# Nanobody variants against the bacterial enamine deaminase RidA

RidA target: MYGNFIFLAGEDSKDPNTQRVQGSTVVEQAEHLFQNMKATLESLGSSLNNVIKYTVYLKDPRDRMNYQEARVNYLPQNPPSTLIMGVDLAEPEMLIEIDATAVIPERNK

Starting nanobody: QLQLVESGGGLVQAGGSMRLSCAASRNDGVNMMGWHRQAPGKQRELVAKIISGLPVYADSVKGRFTISRDNTKNTVYLQMNSLKVEDTAVYYCAAFDRNTLQLYWGQGTQVTVSS

Computed backbone of the complex, before any changes:
Amino acid sequence: MYGNFIFLAGEDSKDPNTQRVQGSTVVEQAEHLFQNMKATLESLGSSLNNVIKYTVYLKDPRDRMNYQEARVNYLPQNPPSTLIMGVDLAEPEMLIEIDATAVIPERNK
Amino acid sequence: QLQLVESGGGLVQAGGSMRLSCAASRNDGVNMMGWHRQAPGKQRELVAKIISGLPVYADSVKGRFTISRDNTKNTVYLQMNSLKVEDTAVYYCAAFDRNTLQLYWGQGTQVTVSS
């Protein structure tokens, strides 16, 4: 359904109030990122369980496994994803950014 | 196949303490271990995990619970202090296997906090 989809802009670990990148390691940044994503989806009537596709951008390929270990507790259903590594991100201290698509659960048909 | 064996758990009064243990059948490829819990009628939720020595806690348990890991015994521990009735749940050990890219679960252990 076209109107039931949420297309998130790139999610990151920034504190929503200060806009500072939170966390110095990929694990710390991913934890903040997933909390931010959860809050955004819930504010729109969705949830992390409703993510149907995501794309992960990692600055350092050596962080791949540490990222996966942070991710599994938030997206255990592991929807289709693409992992892109070796890229610079919007802020020098950013290690990870995630684009995601979610659905809004239908309440009335 | 990675196997996780939990121990500890049981009945405790509010304000009390309890320690859970979880032994993994191997440590090869196992960098993350942790604990989730599931109360009746609720979804399983992360309680605490440890990744490369970095502990991560759910907000509801910060300051009360402490996770630690003994890599020589392939064992993770959850020290639970200042227990509350809302901490009552089945607690599941979890470990991520880098070789299979899968999260593995223990059988669960009941923790009941009485008022």

The site was a mostly helical surface of RidA, including V27, E31 and the stretch from M65 to N73. The nanobody met it with all three CDR loops and several framework residues. Numbering is sequential along each chain and follows no antibody scheme.

All structures and binding effects here were computed rather than measured, and may be mistaken. Each round mutated the running best, initially the starting nanobody, and was compared with it.

## Round 1: F96W

F96W enlarged a CDR3 ring that lay against RidA's E69 and V72. The mutation was expected to reduce affinity sharply. No reliable binding pose emerged, so crowding by the larger indole was only a possible explanation.

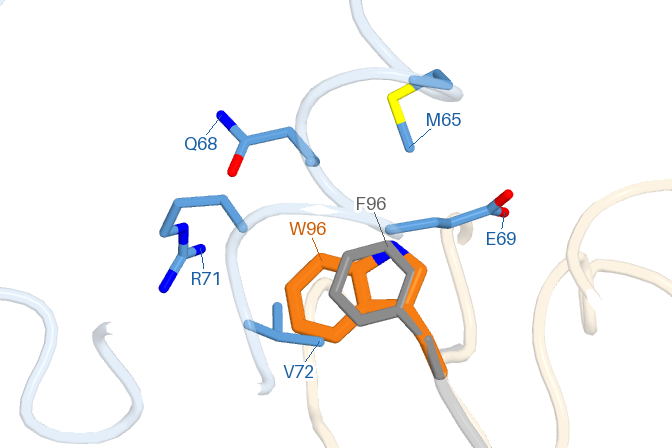
F96W overlaid on the earlier pose near RidA's E69 and V72, with the old side chain gray, the new one orange and target residues blue. These views use one predicted model apiece and draw its polar contacts as dashes; only those that persist from model to model count as bonds in the text.

## Round 2: R98S

In CDR3, R98 touched the target's M65, hydrogen-bonded to N66 and formed a salt bridge with E69. With R98S, a large reduction in affinity was expected. The complex could not be modelled with confidence, but serine presumably lacked both the reach and the charge for those contacts.

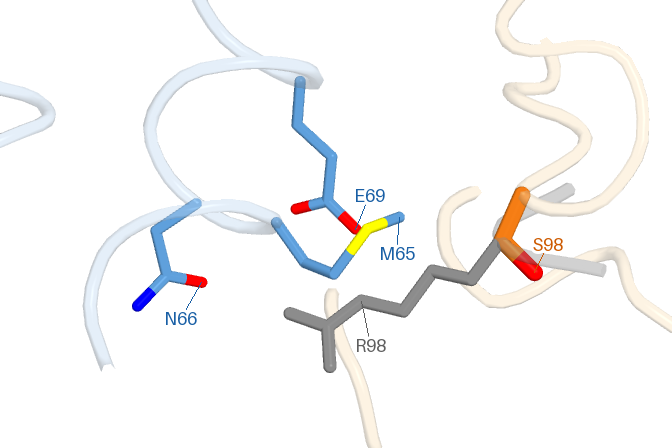
R98S with RidA's M65, N66 and E69.

## Round 3: N31S

N31S shortened a CDR1 residue that rested against RidA's E69 and hydrogen-bonded to it. This was expected to reduce affinity. The new contacts were uncertain, though a small hydroxyl may have suited the carboxylate less well than the longer amide.

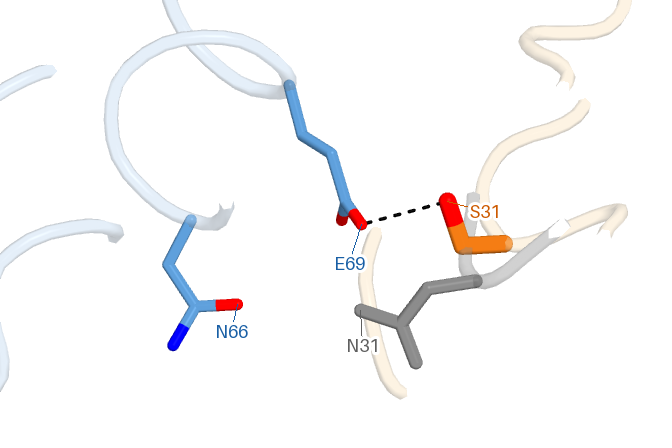
N31S beside the target's N66 and E69.

## Round 4: M32R

M32R put a positive charge in CDR1, where methionine had leaned on the target's E69. The change was expected to reduce affinity. Despite the nearby negative charge, it gave no dependable pose, perhaps because the long, polar side chain was hard to accommodate.

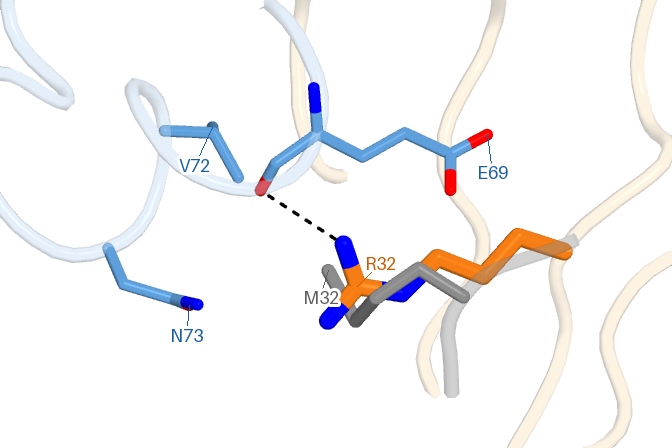
M32R near RidA's E69, V72 and N73.

## Round 5: R98T

R98T placed a short, branched residue at the CDR3 position that engaged RidA's M65, N66 and E69. Expected affinity fell steeply. The nanobody's placement was unresolved, and the likely cost, as with serine, was losing arginine's contacts along the helix.

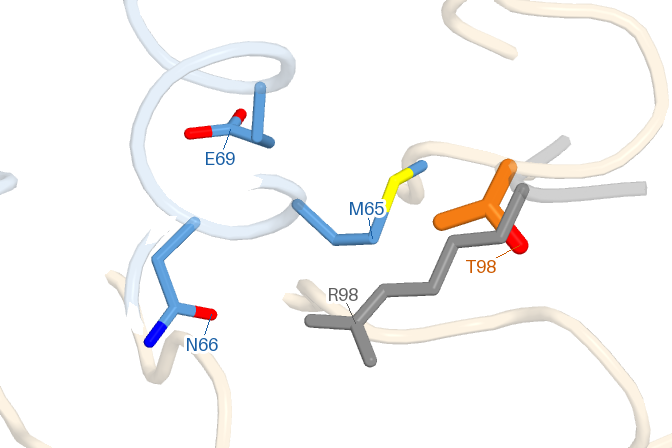
R98T alongside the target's M65, N66 and E69.

## Round 6: F96Y

F96Y added a hydroxyl to the CDR3 ring covering the target's E69 and V72. It was expected to reduce affinity greatly. Without a trustworthy model of the complex, the contacts offered no explanation.

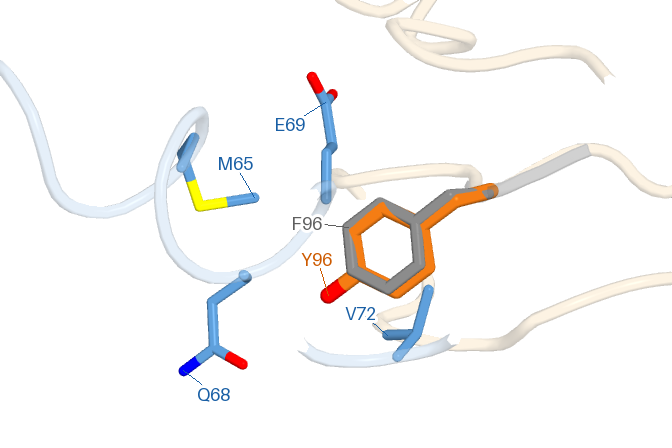
F96Y overlaid on the earlier pose, with RidA's M65, Q68, E69 and V72.

## Round 7: N31A

N31A removed the CDR1 amide that hydrogen-bonded to RidA's E69. A large loss of affinity was predicted, and the starting nanobody remained the running best. No convincing pose was obtained. Alanine has no side-chain donor, which may explain why it fared worse than serine in the same background.

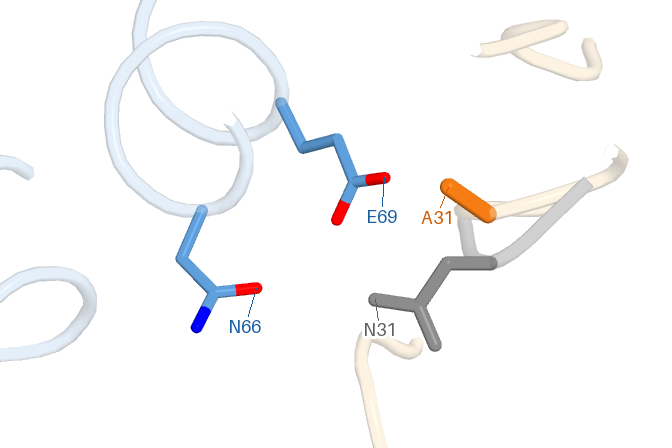
N31A superposed on the earlier pose, beside RidA's N66 and E69.

## Round 8: L101E

L101E introduced an acid into CDR3, where leucine had touched the target's M65. It was expected to enhance affinity and became the running best.

E101 still lay against M65 and added a salt bridge with RidA's R64, while the nanobody's I51 lost contact with the target's V27. Glutamate probably suited this spot because its methylene groups preserved the packing while its carboxylate paired with a neighbouring positive charge.

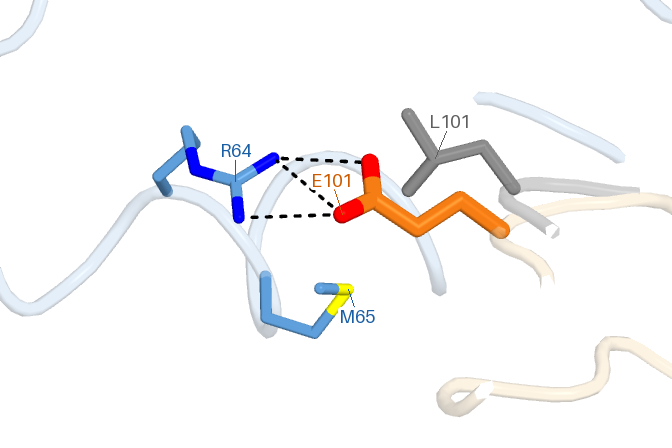
L101E with RidA's R64 and M65.

## Round 9: V56L

V56L lengthened a CDR2 side chain that sat against RidA's E31. Expected affinity was essentially unchanged, and the mutation was not kept. Leucine touched the same residue, so its extra carbon apparently added little.

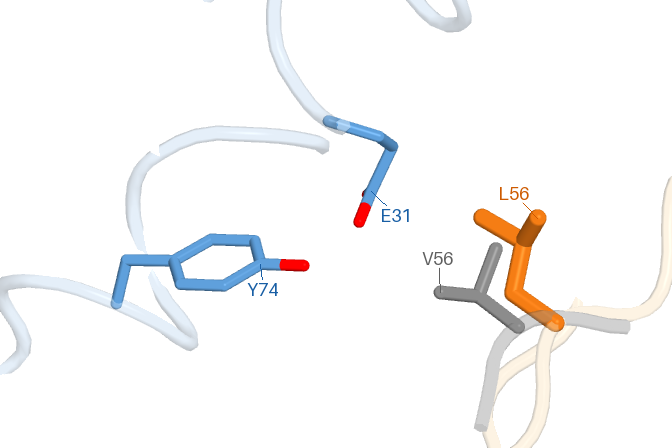
V56L near the target's E31 and Y74.

## Round 10: L54K

L54K put lysine in place of a CDR2 leucine that only grazed the target's V27. The mutation was expected to reduce affinity severely. The binding geometry was uncertain. A charge beside nonpolar V27 may have been costly, although so light a contact hardly explained the size of the loss.

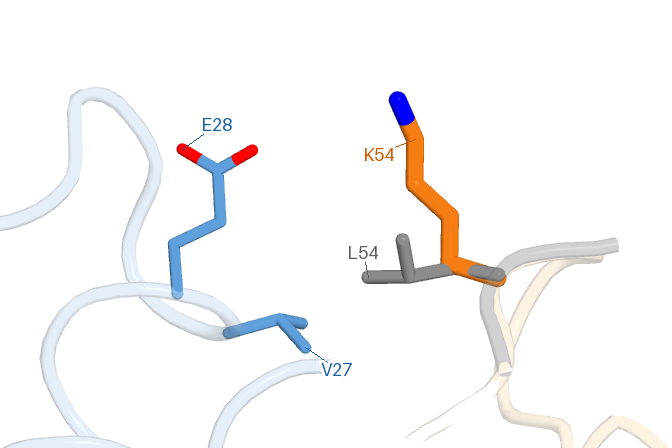
L54K laid onto the earlier pose, near RidA's V27 and E28.

## Round 11: V56I

V56I exchanged the CDR2 valine against RidA's E31 for isoleucine. This was expected to enhance affinity, making V56I/L101E the running best.

I56 kept the E31 contact, and the nanobody's I51 and L54 both settled against the target's V27. In the framework, H36 lost its contacts with RidA's N73, and Q43 its hydrogen bond to RidA's N49. Since leucine had made no difference, shape probably mattered more than size: isoleucine added bulk while retaining valine's branch next to the backbone.

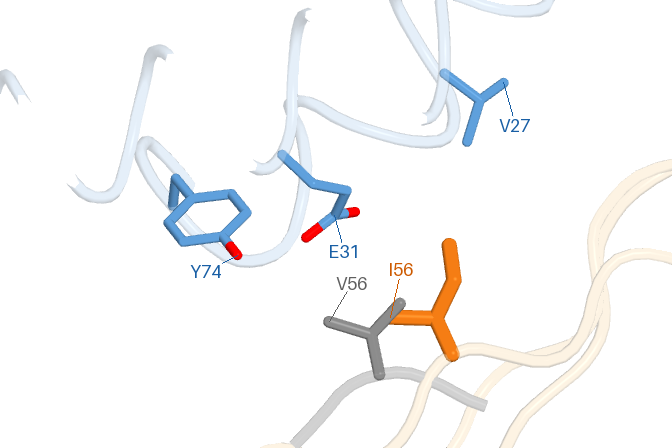
V56I with RidA's V27, E31 and Y74.

## Round 12: R98K

R98K substituted lysine for the CDR3 arginine spanning the target's M65, N66 and E69. Affinity was expected to drop sharply. The variant could not be placed reliably on RidA. Positive charge alone seemed insufficient, perhaps because lysine lacks arginine's flat guanidinium group and its spread of hydrogen-bond donors.

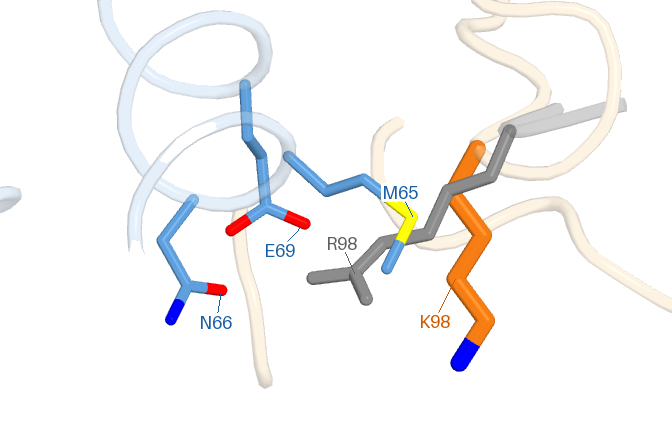
R98K beside RidA's M65, N66 and E69.

## Round 13: F96Y

F96Y was applied to V56I/L101E, in which the phenylalanine contacted RidA's Q68, E69 and V72. It was expected to leave affinity about the same, and F96 was retained.

Y96 kept those contacts and also reached the target's M65. The contrast with round 6 suggested that tolerance of the hydroxyl depended on the rest of the interface, although the roles of V56I and L101E could not be separated.

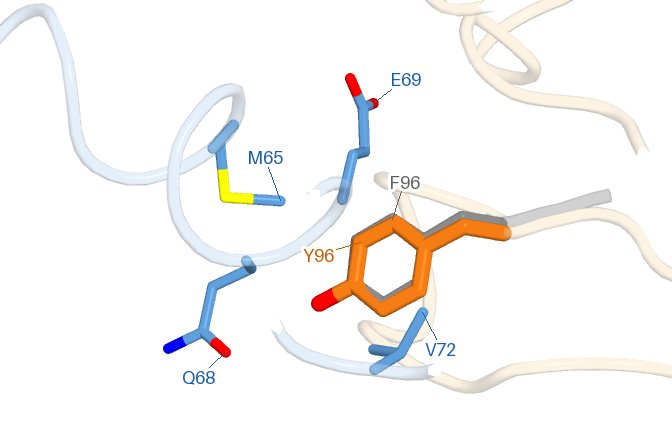
F96Y among the target's M65, Q68, E69 and V72.

## Round 14: N31S

N31S was made in V56I/L101E, where the asparagine both touched and hydrogen-bonded to RidA's E69. Here it was expected to reduce affinity greatly.

S31 kept the hydrogen bond but lost the packing. The nanobody's K49 also lost its bond to the E69 backbone, and L54 parted from the target's V27, while H36 and K49 gained contacts with RidA's N73. A hydrogen bond alone was apparently not enough, and making it with a shorter side chain may have shifted the surrounding interface.

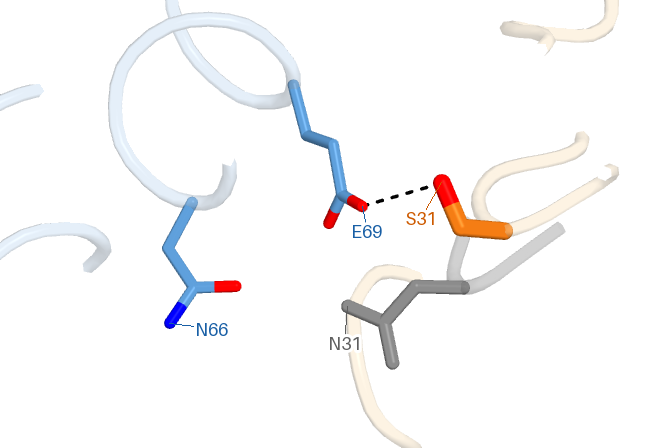
N31S with RidA's N66 and E69.

## Round 15: R98Y

R98Y brought an aromatic ring to the CDR3 position that contacted the target's M65 and N66 and paired with E69. A steep reduction in affinity was expected. No credible pose was found, but tyrosine cannot form the salt bridge, and its bulk and hydroxyl were presumably poor substitutes.

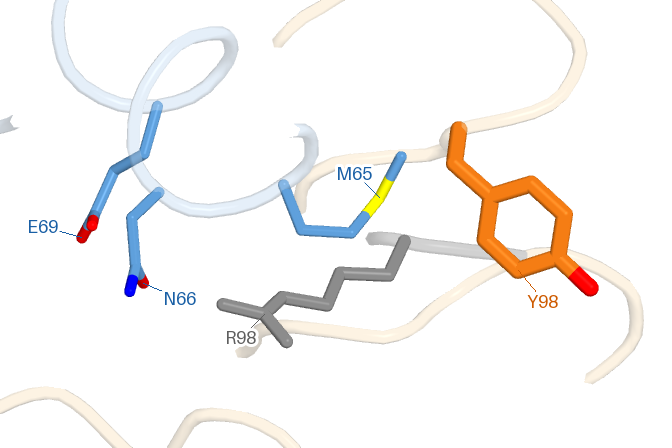
R98Y near RidA's M65, N66 and E69.

## Round 16: M32P

M32P replaced the flexible CDR1 methionine lying on RidA's E69 with proline. The mutation was expected to enhance affinity greatly, and M32P/V56I/L101E became the running best.

P32 nestled against both E69 and V72. In the framework, H36 regained its contacts with RidA's N73, and Q43 hydrogen-bonded to RidA's S47. The nanobody gave up the bond from K49 to the E69 backbone, along with the contacts of L54 with V27 and F96 with Q68. Proline's compact ring may have fitted the helix better than methionine or arginine, and it may also have stiffened CDR1 in a suitable shape.

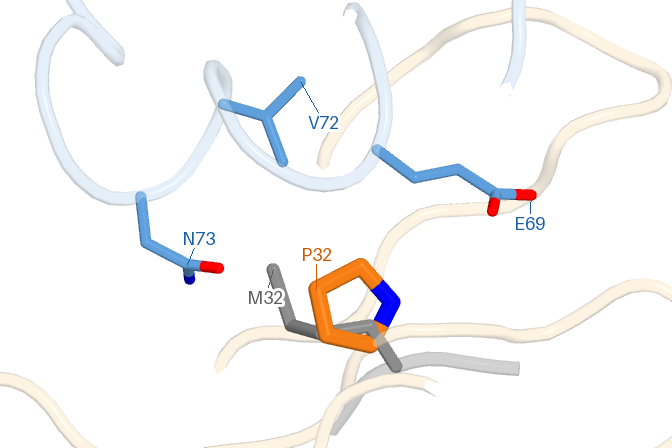
M32P, with the earlier nanobody laid onto the new pose, beside RidA's E69, V72 and N73.

## Round 17: I51H

I51H placed an imidazole in CDR2, where isoleucine touched the target's V27, E69 and A70. No appreciable change in affinity was expected, so I51 stayed. H51 preserved those contacts and hydrogen-bonded to E69, but the nanobody's K49 lost its bond to RidA's N73. The gain and loss may have cancelled.

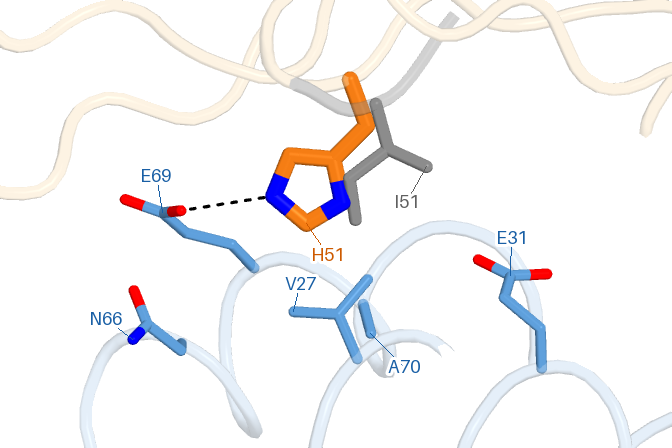
I51H with RidA's V27, E31, N66, E69 and A70.

## The best design

The overall best was M32P/V56I/L101E, which was predicted to bind far more strongly than the starting nanobody.

Its sequence: QLQLVESGGGLVQAGGSMRLSCAASRNDGVNPMGWHRQAPGKQRELVAKIISGLPIYADSVKGRFTISRDNTKNTVYLQMNSLKVEDTAVYYCAAFDRNTEQLYWGQGTQVTVSS

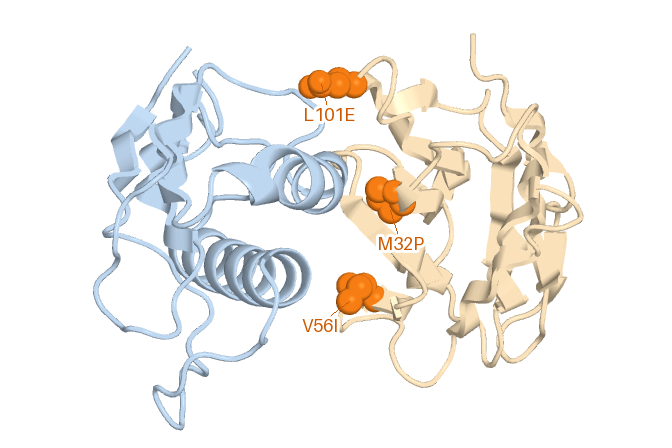
The whole final complex, with RidA pale blue, the nanobody pale orange and the side chains that differ from the start as orange spheres.

## What RidA wanted from a binder

The predictions favored an interface built around RidA's E69. The nanobody's R98 supplied a salt bridge to it and N31 a hydrogen bond, while P32, I51 and F96 packed around it. Arginine at 98 and asparagine at 31 outperformed every replacement tried. Position 32 did best with compact proline, position 51 accepted isoleucine or histidine, and phenylalanine was the safest ring at 96, where tyrosine was tolerated in only one background.

On either side, the predictions favored glutamate at 101 to meet RidA's R64 and a branched isoleucine at 56 against RidA's E31. The nanobody's K49 also paired with E31 and joined H36 and L46 around the target's N73, though these binder positions were never varied.

The changes to avoid, by these predictions, were replacing R98 even with lysine, shortening N31, enlarging F96 to tryptophan, and placing arginine at 32 or lysine at 54. Nearby target glutamates did not make added positive charge useful, and the one new charge expected to enhance affinity both found a partner and preserved its position's packing.